Biochemist: How does an antibody grip a site where greasy helices lie beside loops crowded with acidic side chains? The target is splicing factor PWI from Botryosphaeriaceae.

Target sequence: MKLLKSTKFPPEFEEKVDTTKVQMDIMKKWIATKIQQILENDDDMVVDFVYNLLDGERYPDPKKLQIALGGFLHEDAPRFVKEFWSLCLSAQSNKDTLGVPRELLEMKKDEMKQDKVRRIHPV

Starting antibody Fv: VH: EVQLVESGGDLVKPGGSLKLSCAASGFTFSNFEMSWVRQTPDKRLEWVATIRGRRGSTYYPDSVKGRFTISRDNAKNTLYLQMSSLKSEDSAMYYCARASDHSPVVEEYWGQGTLVTVSA VL: DIVMTQSPSSLTVTAGEKVTMSCTSSQSDELAQYLKAYLTWYQQKPGQPPKVLIYWGSKRDSGVPDRFTGSGSGTDFTLTISSVQAEDLAVYYCQNQFGDSNTFGGGTKLELK

Modelled complex:
């Protein structure tokens, strides 16, 4: 099978991510939230599949990750992996946040501002 | 309980057309990926088409691409398969199937099927 | 497309015997390590639609008896029935949905003496 050769990937997939420079616990939380949104489902089986692909991989391969997820996520797999990779690249270049993606840090800041001024959301 | 009831199977001549329906109940239809799978007379199972619940993206094997169209009406809880340019090798029992709660790549619920015969 | 090859094509056994059947994928490269998560076993009794037995290569679906075990990795997968019962008379199919593929094996027919 030549699926790796026949698929066009974003140019940022050529940039390496060293997971020792990324807070992977924070990335795992983002992964779980995103996968559950895509599947509209709280079951962790696909989430655990992604965690197992990343565990023990210092330099993950985003092309193989996208292909491995294709049957579960279909067209959402390219978007998911592209966003994941962009966050990892942001995290590893961001010395100020010790491996936290700047995008997630800004979302965290906005959340804290919203909590200060907002009423409690109904459940 | 999840129920899937196929209908519309018939005897048709080669080159003919046929539209199959699958009435769904017992679950939130729009949330689930749905598929058609056929079983030929030699008992082989063959995937025919898949449609996503919300976004409506469709997928087909090369053997039916361009001839078959899967569609859904989420307001009527009904899945469809429009078949055209039918060939004798399209003769089969056609099953409607719903994806699992646990995995989108598992066909958890199946109907009883509707029989399509393509014969001169 | 990925070909799923099942063997044997049929088995005739006595109730209480252990049976093993195999499903082998034509996917043979470094991507084969991902196949297990996409591998499903189905049971089809006469006159009925297929029913899920095993998904993720090894997880039993709800209500499936303990005597059914899915195992294997890479390209080679096995369904084992530890002690065959009369109600296990069926054809067993494997299915793989990895990548762009969605293919069933040819089936293994289980018959009882």
């Amino acid at each position: 099978m030549k699926l790796l050769k026949s698929t066009k990937f974003p140019p940022e997939f050529e940039e390496k991510v060293d997971t020792t420079k990324v807070q992977m616990d924070i990335m795992k939380k983002w992964i779980a939230t995103k996968i559950q949104q895509i599947l509209e489902n709280d079951d962790d089986m696909v989430v655990d599949f992604v965690y197992n692909l990343l565990d023990g991989e210092r330099y993950p391969d985003p092309k193989k990750l996208q292909i491995a997820l294709g049957g579960f996520l279909h067209e959402d797999a390219p978007r998911f992996v592209k966003e994941f990779w962009s966050l990892c690249l942001s995290a590893q270049s961001n010395k100020d946040t010790l491996g936290v993606p700047r995008e997630l840090l800004e979302m965290k800041k906005d959340e804290m501002k919203q909590d200060k001024v907002r009423r409690i959301h109904p459940v | 309980e999840v129920q899937l009831v196929e209908s519309g199977g018939d005897l048709v001549k080669p080159g003919g057309s046929l539209k199959l329906s699958c009435a769904a109940s017992g679950f939130t239809f729009s949330n689930f990926e749905m598929s058609w799978v056929r079983q030929t007379p030699d008992k082989r199972l063959e995937w025919v088409a898949t449609i996503r619940g919300r976004r409506g993206s469709t997928y087909y094997p090369d053997s039916v691409k361009g001839r078959f169209t899967i569609s859904r009406d989420n307001a009527k809880n009904t899945l469809y398969l429009q078949m055209s340019s039918l060939k004798s090798e399209d003769s089969a029992m056609y099953y409607c199937a719903r994806a699992s709660d646990h995995s989108p790549v598992v066909e958890e619920y199946w109907g009883q099927g509707t029989l399509v015969t393509v014969s001169a | 497309d990925i070909v799923m090859t099942q063997s044997p094509s049929s088995l005739t056994v006595t109730a209480g015997e252990k049976v093993t059947m195999s499903c082998t994928s034509s996917q043979s490269d470094e991507l084969a390590q991902y196949l297990k998560a996409y591998l499903t076993w189905y049971q089809q009794k006469p006159g009925q639609p297929p029913k899920v037995l095993i998904y993720w290569g090894s997880k039993r679906d709800s209500g499936v008896p303990d005597r059914f075990t899915g195992s294997g990795s890479g390209t080679d997968f096995t369904l084992t029935i530890s002690s065959v019962q009369a109600e296990d008379l069926a054809v067993y199919y494997c299915q793989n949905q990895f990548g762009d593929s969605n293919t069933f094996g040819g089936g293994t027919k289980l018959e009882l003496k």

Structural biologist: The structures and binding effects here are computed, not measured, and may be mistaken. Numbering is sequential along each chain, with antibody residues marked heavy or light.

Biochemist: Would you expect arginine in place of heavy His102 to loosen the hold?

Structural biologist: Yes, the predicted hold loosens greatly. The histidine hydrogen-bonds to target Asp43. Arginine might seem a natural partner for that acid, but no reliable pose emerges to explain the loss. We keep the starting design.

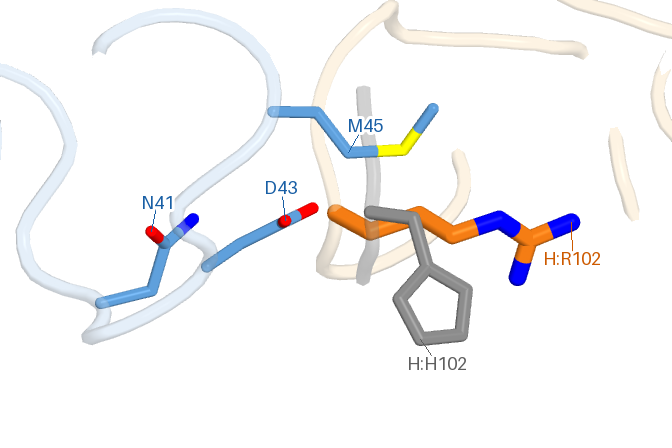
Arginine in place of heavy His102 near target Asp43 and Met45, with the old side chain gray, the new orange and target residues blue. Each close-up shows one of several predicted models, with close polar atoms joined by dashes; only those that persist from model to model count as bonds in the text.

Biochemist: How does a variant with tryptophan in place of both light Tyr34 and Ala37, and methionine in place of light Lys59, stack up?

Structural biologist: Far behind the start in predicted binding. Originally the tyrosine lies against target Leu53, Lys64 and Ala68, the alanine against Phe49 and Phe72, and the lysine against Met45. Two tryptophans may crowd this surface, though the variant's placement is uncertain.

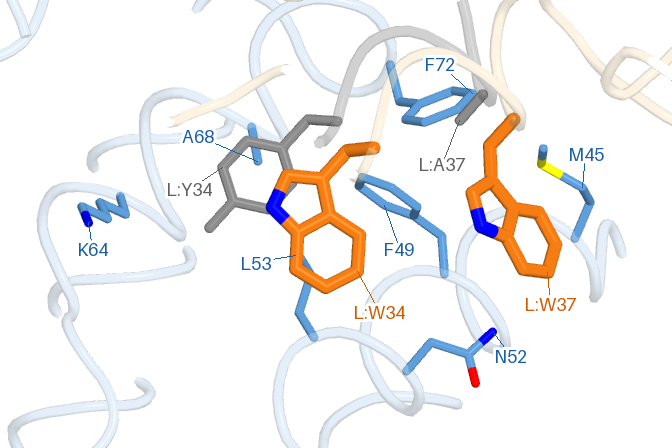
Tryptophan in place of light Tyr34 and Ala37, near target Phe49, Leu53 and Phe72.

Biochemist: What is your verdict on arginine in place of heavy Glu33, glutamine in place of light Gly99 and glutamate in place of light Asp100?

Structural biologist: Very favourable; predicted binding rises sharply, and all three carry forward. Where glutamate only grazes target His74, arginine hydrogen-bonds to it and to the Phe72 backbone. Glutamine rests on target Leu3 and Ile67, whereas glycine hardly reaches the surface. Light position 100 makes no lasting contact either way. No single mutation can take the credit.

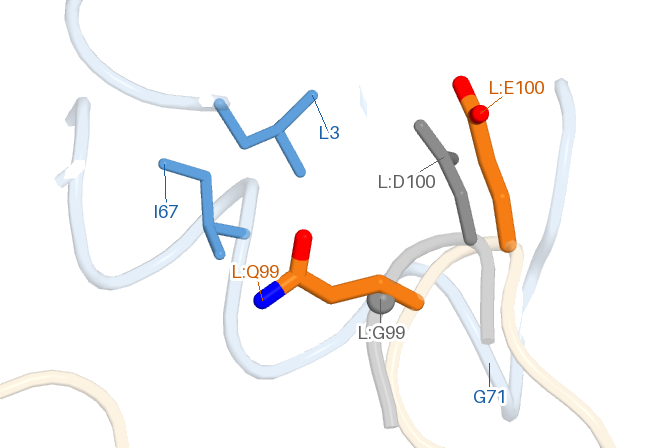
Glutamine in place of light Gly99 and glutamate in place of light Asp100, with target Leu3, Ile67 and Gly71.

Biochemist: Tighter or looser with aspartate in place of heavy Arg52, leucine in place of heavy Arg55 and glutamine in place of light Asp29?

Structural biologist: Much looser, as modelled, with no dependable pose. Beforehand, both arginines form salt bridges with target Asp76, heavy Arg52 also pairs with target Glu75, and light Asp29 touches target Met1. Losing positive charge opposite those acids is a plausible cause.

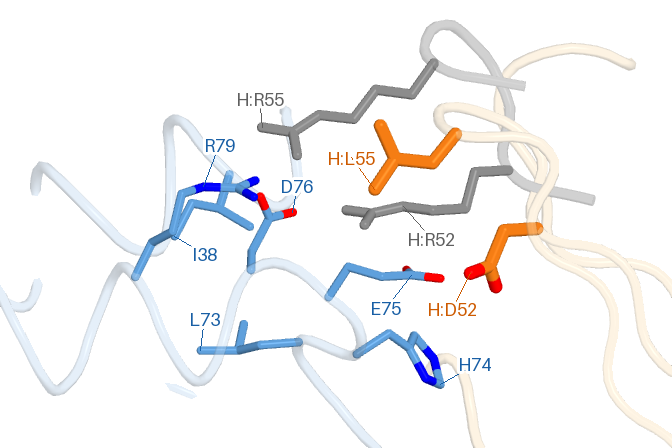
Aspartate in place of heavy Arg52 and leucine in place of heavy Arg55, near target Glu75, Asp76 and Arg79.

Biochemist: What happens with phenylalanine in place of heavy Tyr59, serine in place of light Tyr55 and leucine in place of light Phe98?

Structural biologist: Binding is predicted to deteriorate badly. Phenylalanine still meets target His74 but lacks the hydroxyl that bonds to Glu75. Serine gives up the packing on target Met45, and leucine only skims Ile67. Heavy Arg33 also loses its bond to the target backbone.

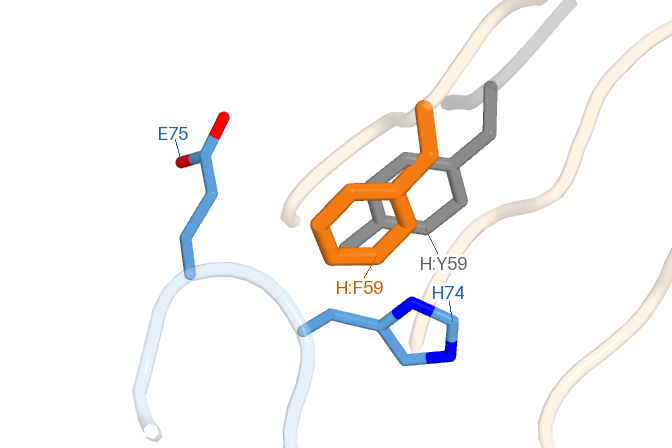
Phenylalanine in place of heavy Tyr59, beside target His74 and Glu75.

Biochemist: Would you expect arginine in place of heavy Asp101 to loosen the hold?

Structural biologist: No, the modelled hold tightens, making this the best design so far. Aspartate brushes target Asp43, and arginine merely brushes Asn41, Asp42 and Asp43. The gain may come from swapping negative charge for positive beside an acidic loop.

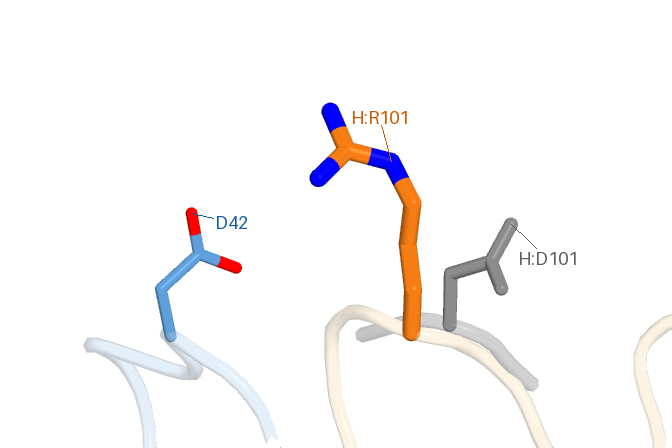
Arginine in place of heavy Asp101, near target Asp42.

Biochemist: How does glycine in place of heavy Ser30, with glutamate in place of heavy Ser57, compare with that design?

Structural biologist: Its computed binding falls far behind. Glycine loses only a faint touch on target Glu40. Glutamate replaces a hydrogen bond to target Glu75 with a like charge, and repulsion probably outweighs the contacts gained elsewhere.

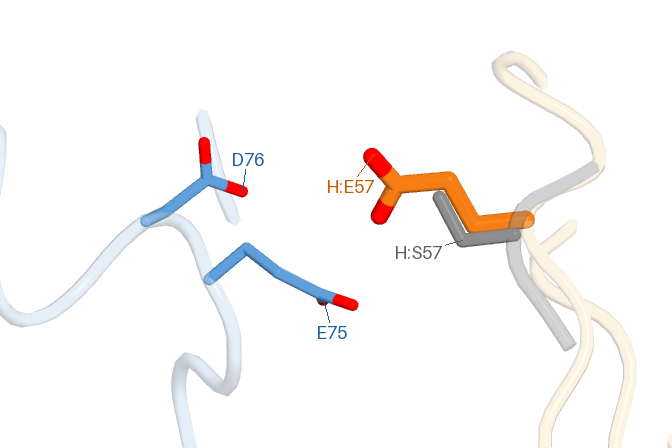
Glutamate in place of heavy Ser57, near target Glu75 and Asp76.

Biochemist: Your verdict on tyrosine in place of heavy Arg54, glycine in place of heavy Arg55 and glutamine in place of light Tyr34?

Structural biologist: Unfavourable; predicted binding drops steeply. The original residues engage target Glu40, Asp76 and the Leu53 and Ala68 patch, respectively. The variant cannot be placed convincingly, so blaming lost charge and aromatic packing is an inference.

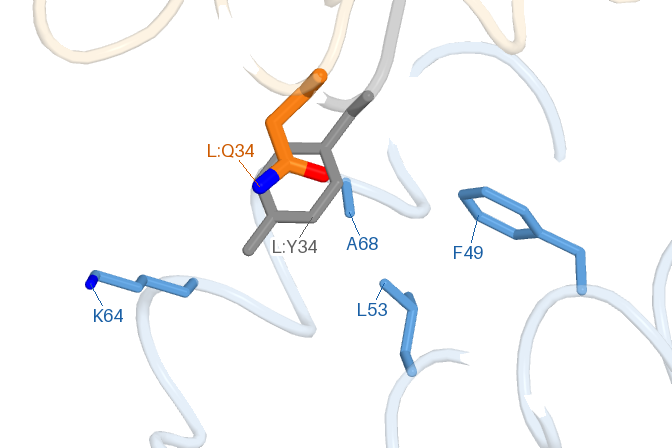
Glutamine in place of light Tyr34, near target Leu53, Lys64 and Ala68.

Biochemist: Tighter or looser with asparagine in place of heavy Arg33 and histidine in place of heavy Arg54?

Structural biologist: Neither, really, in the prediction, so both arginines stay. Asparagine drops the hydrogen bonds to target Phe72 and His74, while histidine still leans on Glu40. Heavy His102 regains a bond to target Asp43, perhaps compensating. Heavy Arg33 seems replaceable in this setting.

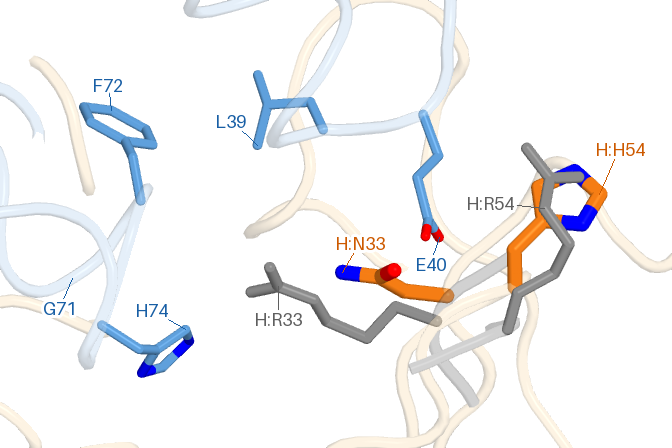
Asparagine in place of heavy Arg33 and histidine in place of heavy Arg54, with target Glu40, Phe72 and His74.

Biochemist: What happens with glutamine in place of heavy Gly53 and arginine in place of heavy His102?

Structural biologist: Binding is expected to improve, and both carry forward. Glycine scarcely reaches target Glu40; glutamine packs against it and hydrogen-bonds to the Leu39 backbone. Arginine settles on target Met45, which histidine only grazes. That same arginine fares badly alone in the starting design, so its effect apparently depends on its neighbours.

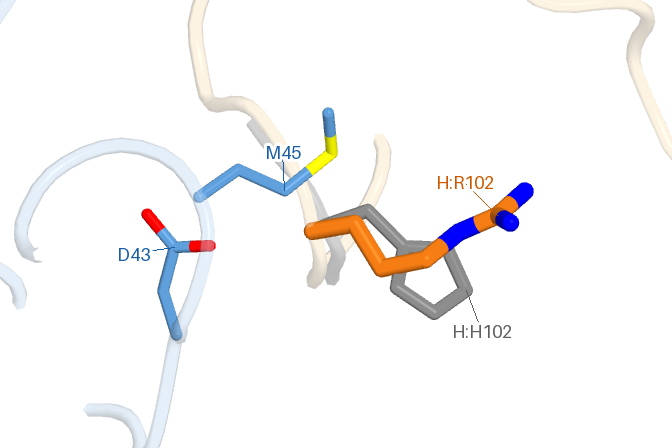
Arginine in place of heavy His102, with target Asp43 and Met45.

Biochemist: Would you expect serine in place of light Tyr38 and methionine in place of light Phe98 to loosen the hold?

Structural biologist: Yes, severely, by prediction. The tyrosine covers target Gly71 and Phe72 and hydrogen-bonds to their backbone and that of Ala68. Serine looks too short for either job. Methionine meets target Ala68, where phenylalanine meets Ile67.

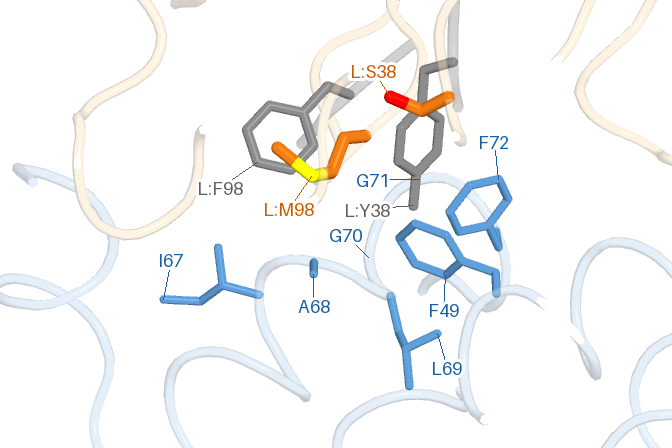
Serine in place of light Tyr38 and methionine in place of light Phe98, near target Ile67, Ala68, Gly71 and Phe72.

Biochemist: How does valine in place of light Phe98 stack up against the best design so far?

Structural biologist: Far behind in modelled binding. The ring's contact with target Ile67 disappears, and light Trp56 and Lys59 lose contacts too. This lone mutation suggests that the large ring helps seat the light chain, consistent with the leucine and methionine variants.

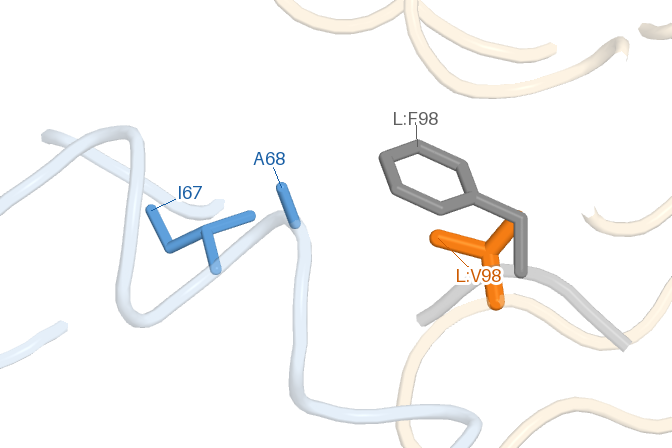
Valine in place of light Phe98, near target Ile67 and Ala68.

Biochemist: What verdict would you give aspartate in place of light Glu30?

Structural biologist: Neutral; predicted binding is about flat, and glutamate stays. Either acid forms a salt bridge with target Lys64, so length seems to matter little here.

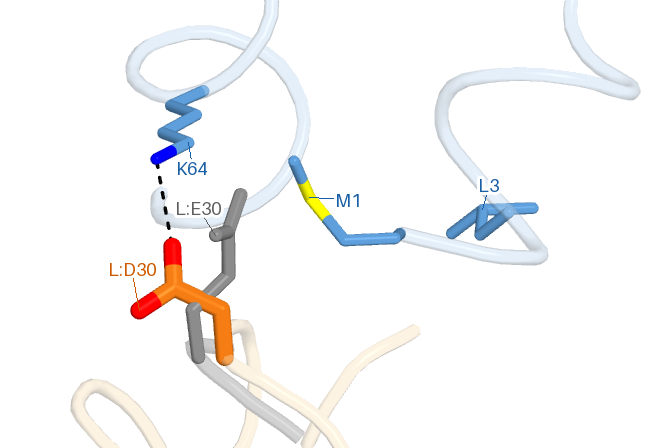
Aspartate in place of light Glu30, beside target Lys64.

Biochemist: Tighter or looser with proline in place of heavy Arg101, aspartate in place of light Glu30 and valine in place of light Ala37?

Structural biologist: Neither, as computed, so none is kept. Aspartate still pairs with target Lys64, and valine preserves the packing on Phe49 and Phe72. Proline forfeits the salt bridge that arginine now makes with target Asp42. Perhaps removing the original acid there matters most, or a new bond from light Gln99 to the target Ile67 backbone compensates.

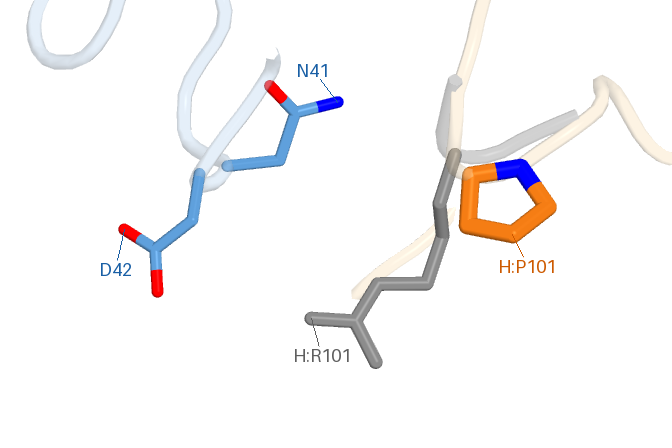
Proline in place of heavy Arg101, near target Asn41 and Asp42.

Biochemist: What happens with threonine in place of heavy Ser57, isoleucine in place of heavy Pro104 and serine in place of light Tyr34?

Structural biologist: Predicted binding deteriorates. Threonine loses the hydrogen bond to target Glu75. Isoleucine keeps target Phe72 but trades Val46 packing for a backbone bond to Asp44. Serine touches target Phe49, leaving Leu53, Lys64 and Ala68. Any of these could contribute.

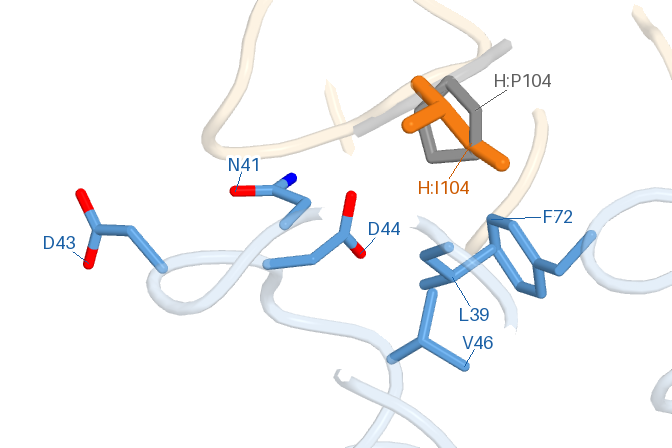
Isoleucine in place of heavy Pro104, near target Asp44, Val46 and Phe72.

Biochemist: Which design comes out best overall?

Structural biologist: The one carrying heavy Arg33, Gln53, Arg101 and Arg102 with light Gln99 and Glu100. Its predicted binding is far better than the start's, and its interface is modelled with confidence.

Final sequence: VH: EVQLVESGGDLVKPGGSLKLSCAASGFTFSNFRMSWVRQTPDKRLEWVATIRQRRGSTYYPDSVKGRFTISRDNAKNTLYLQMSSLKSEDSAMYYCARASRRSPVVEEYWGQGTLVTVSA VL: DIVMTQSPSSLTVTAGEKVTMSCTSSQSDELAQYLKAYLTWYQQKPGQPPKVLIYWGSKRDSGVPDRFTGSGSGTDFTLTISSVQAEDLAVYYCQNQFQESNTFGGGTKLELK

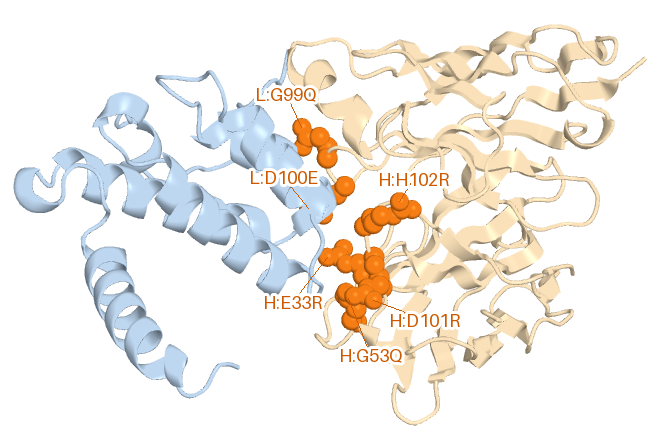
The whole final complex, with the target pale blue, the binder pale orange and side chains that differ from the start as orange spheres.

Biochemist: So what does this target want from a binder?

Structural biologist: The predictions favour a positively charged heavy chain facing target Glu40, Asp42 and Asp76, with arginines at 52, 55 and 101, although the last appears replaceable. They also favour heavy Gln53 and Arg102 together, and hydroxyls from heavy Ser57 and Tyr59 for target Glu75.

Across the helices, they favour aromatic rings at light 34, 38 and 98, with the clearest evidence for light Phe98 on target Ile67. Light Trp56 and heavy Pro104 and Val105 surround target Phe72, and either acid at light 30 suits target Lys64. They argue against acids facing the acidic loops, shrinking those light-chain rings, and probably crowding the helices with extra tryptophans.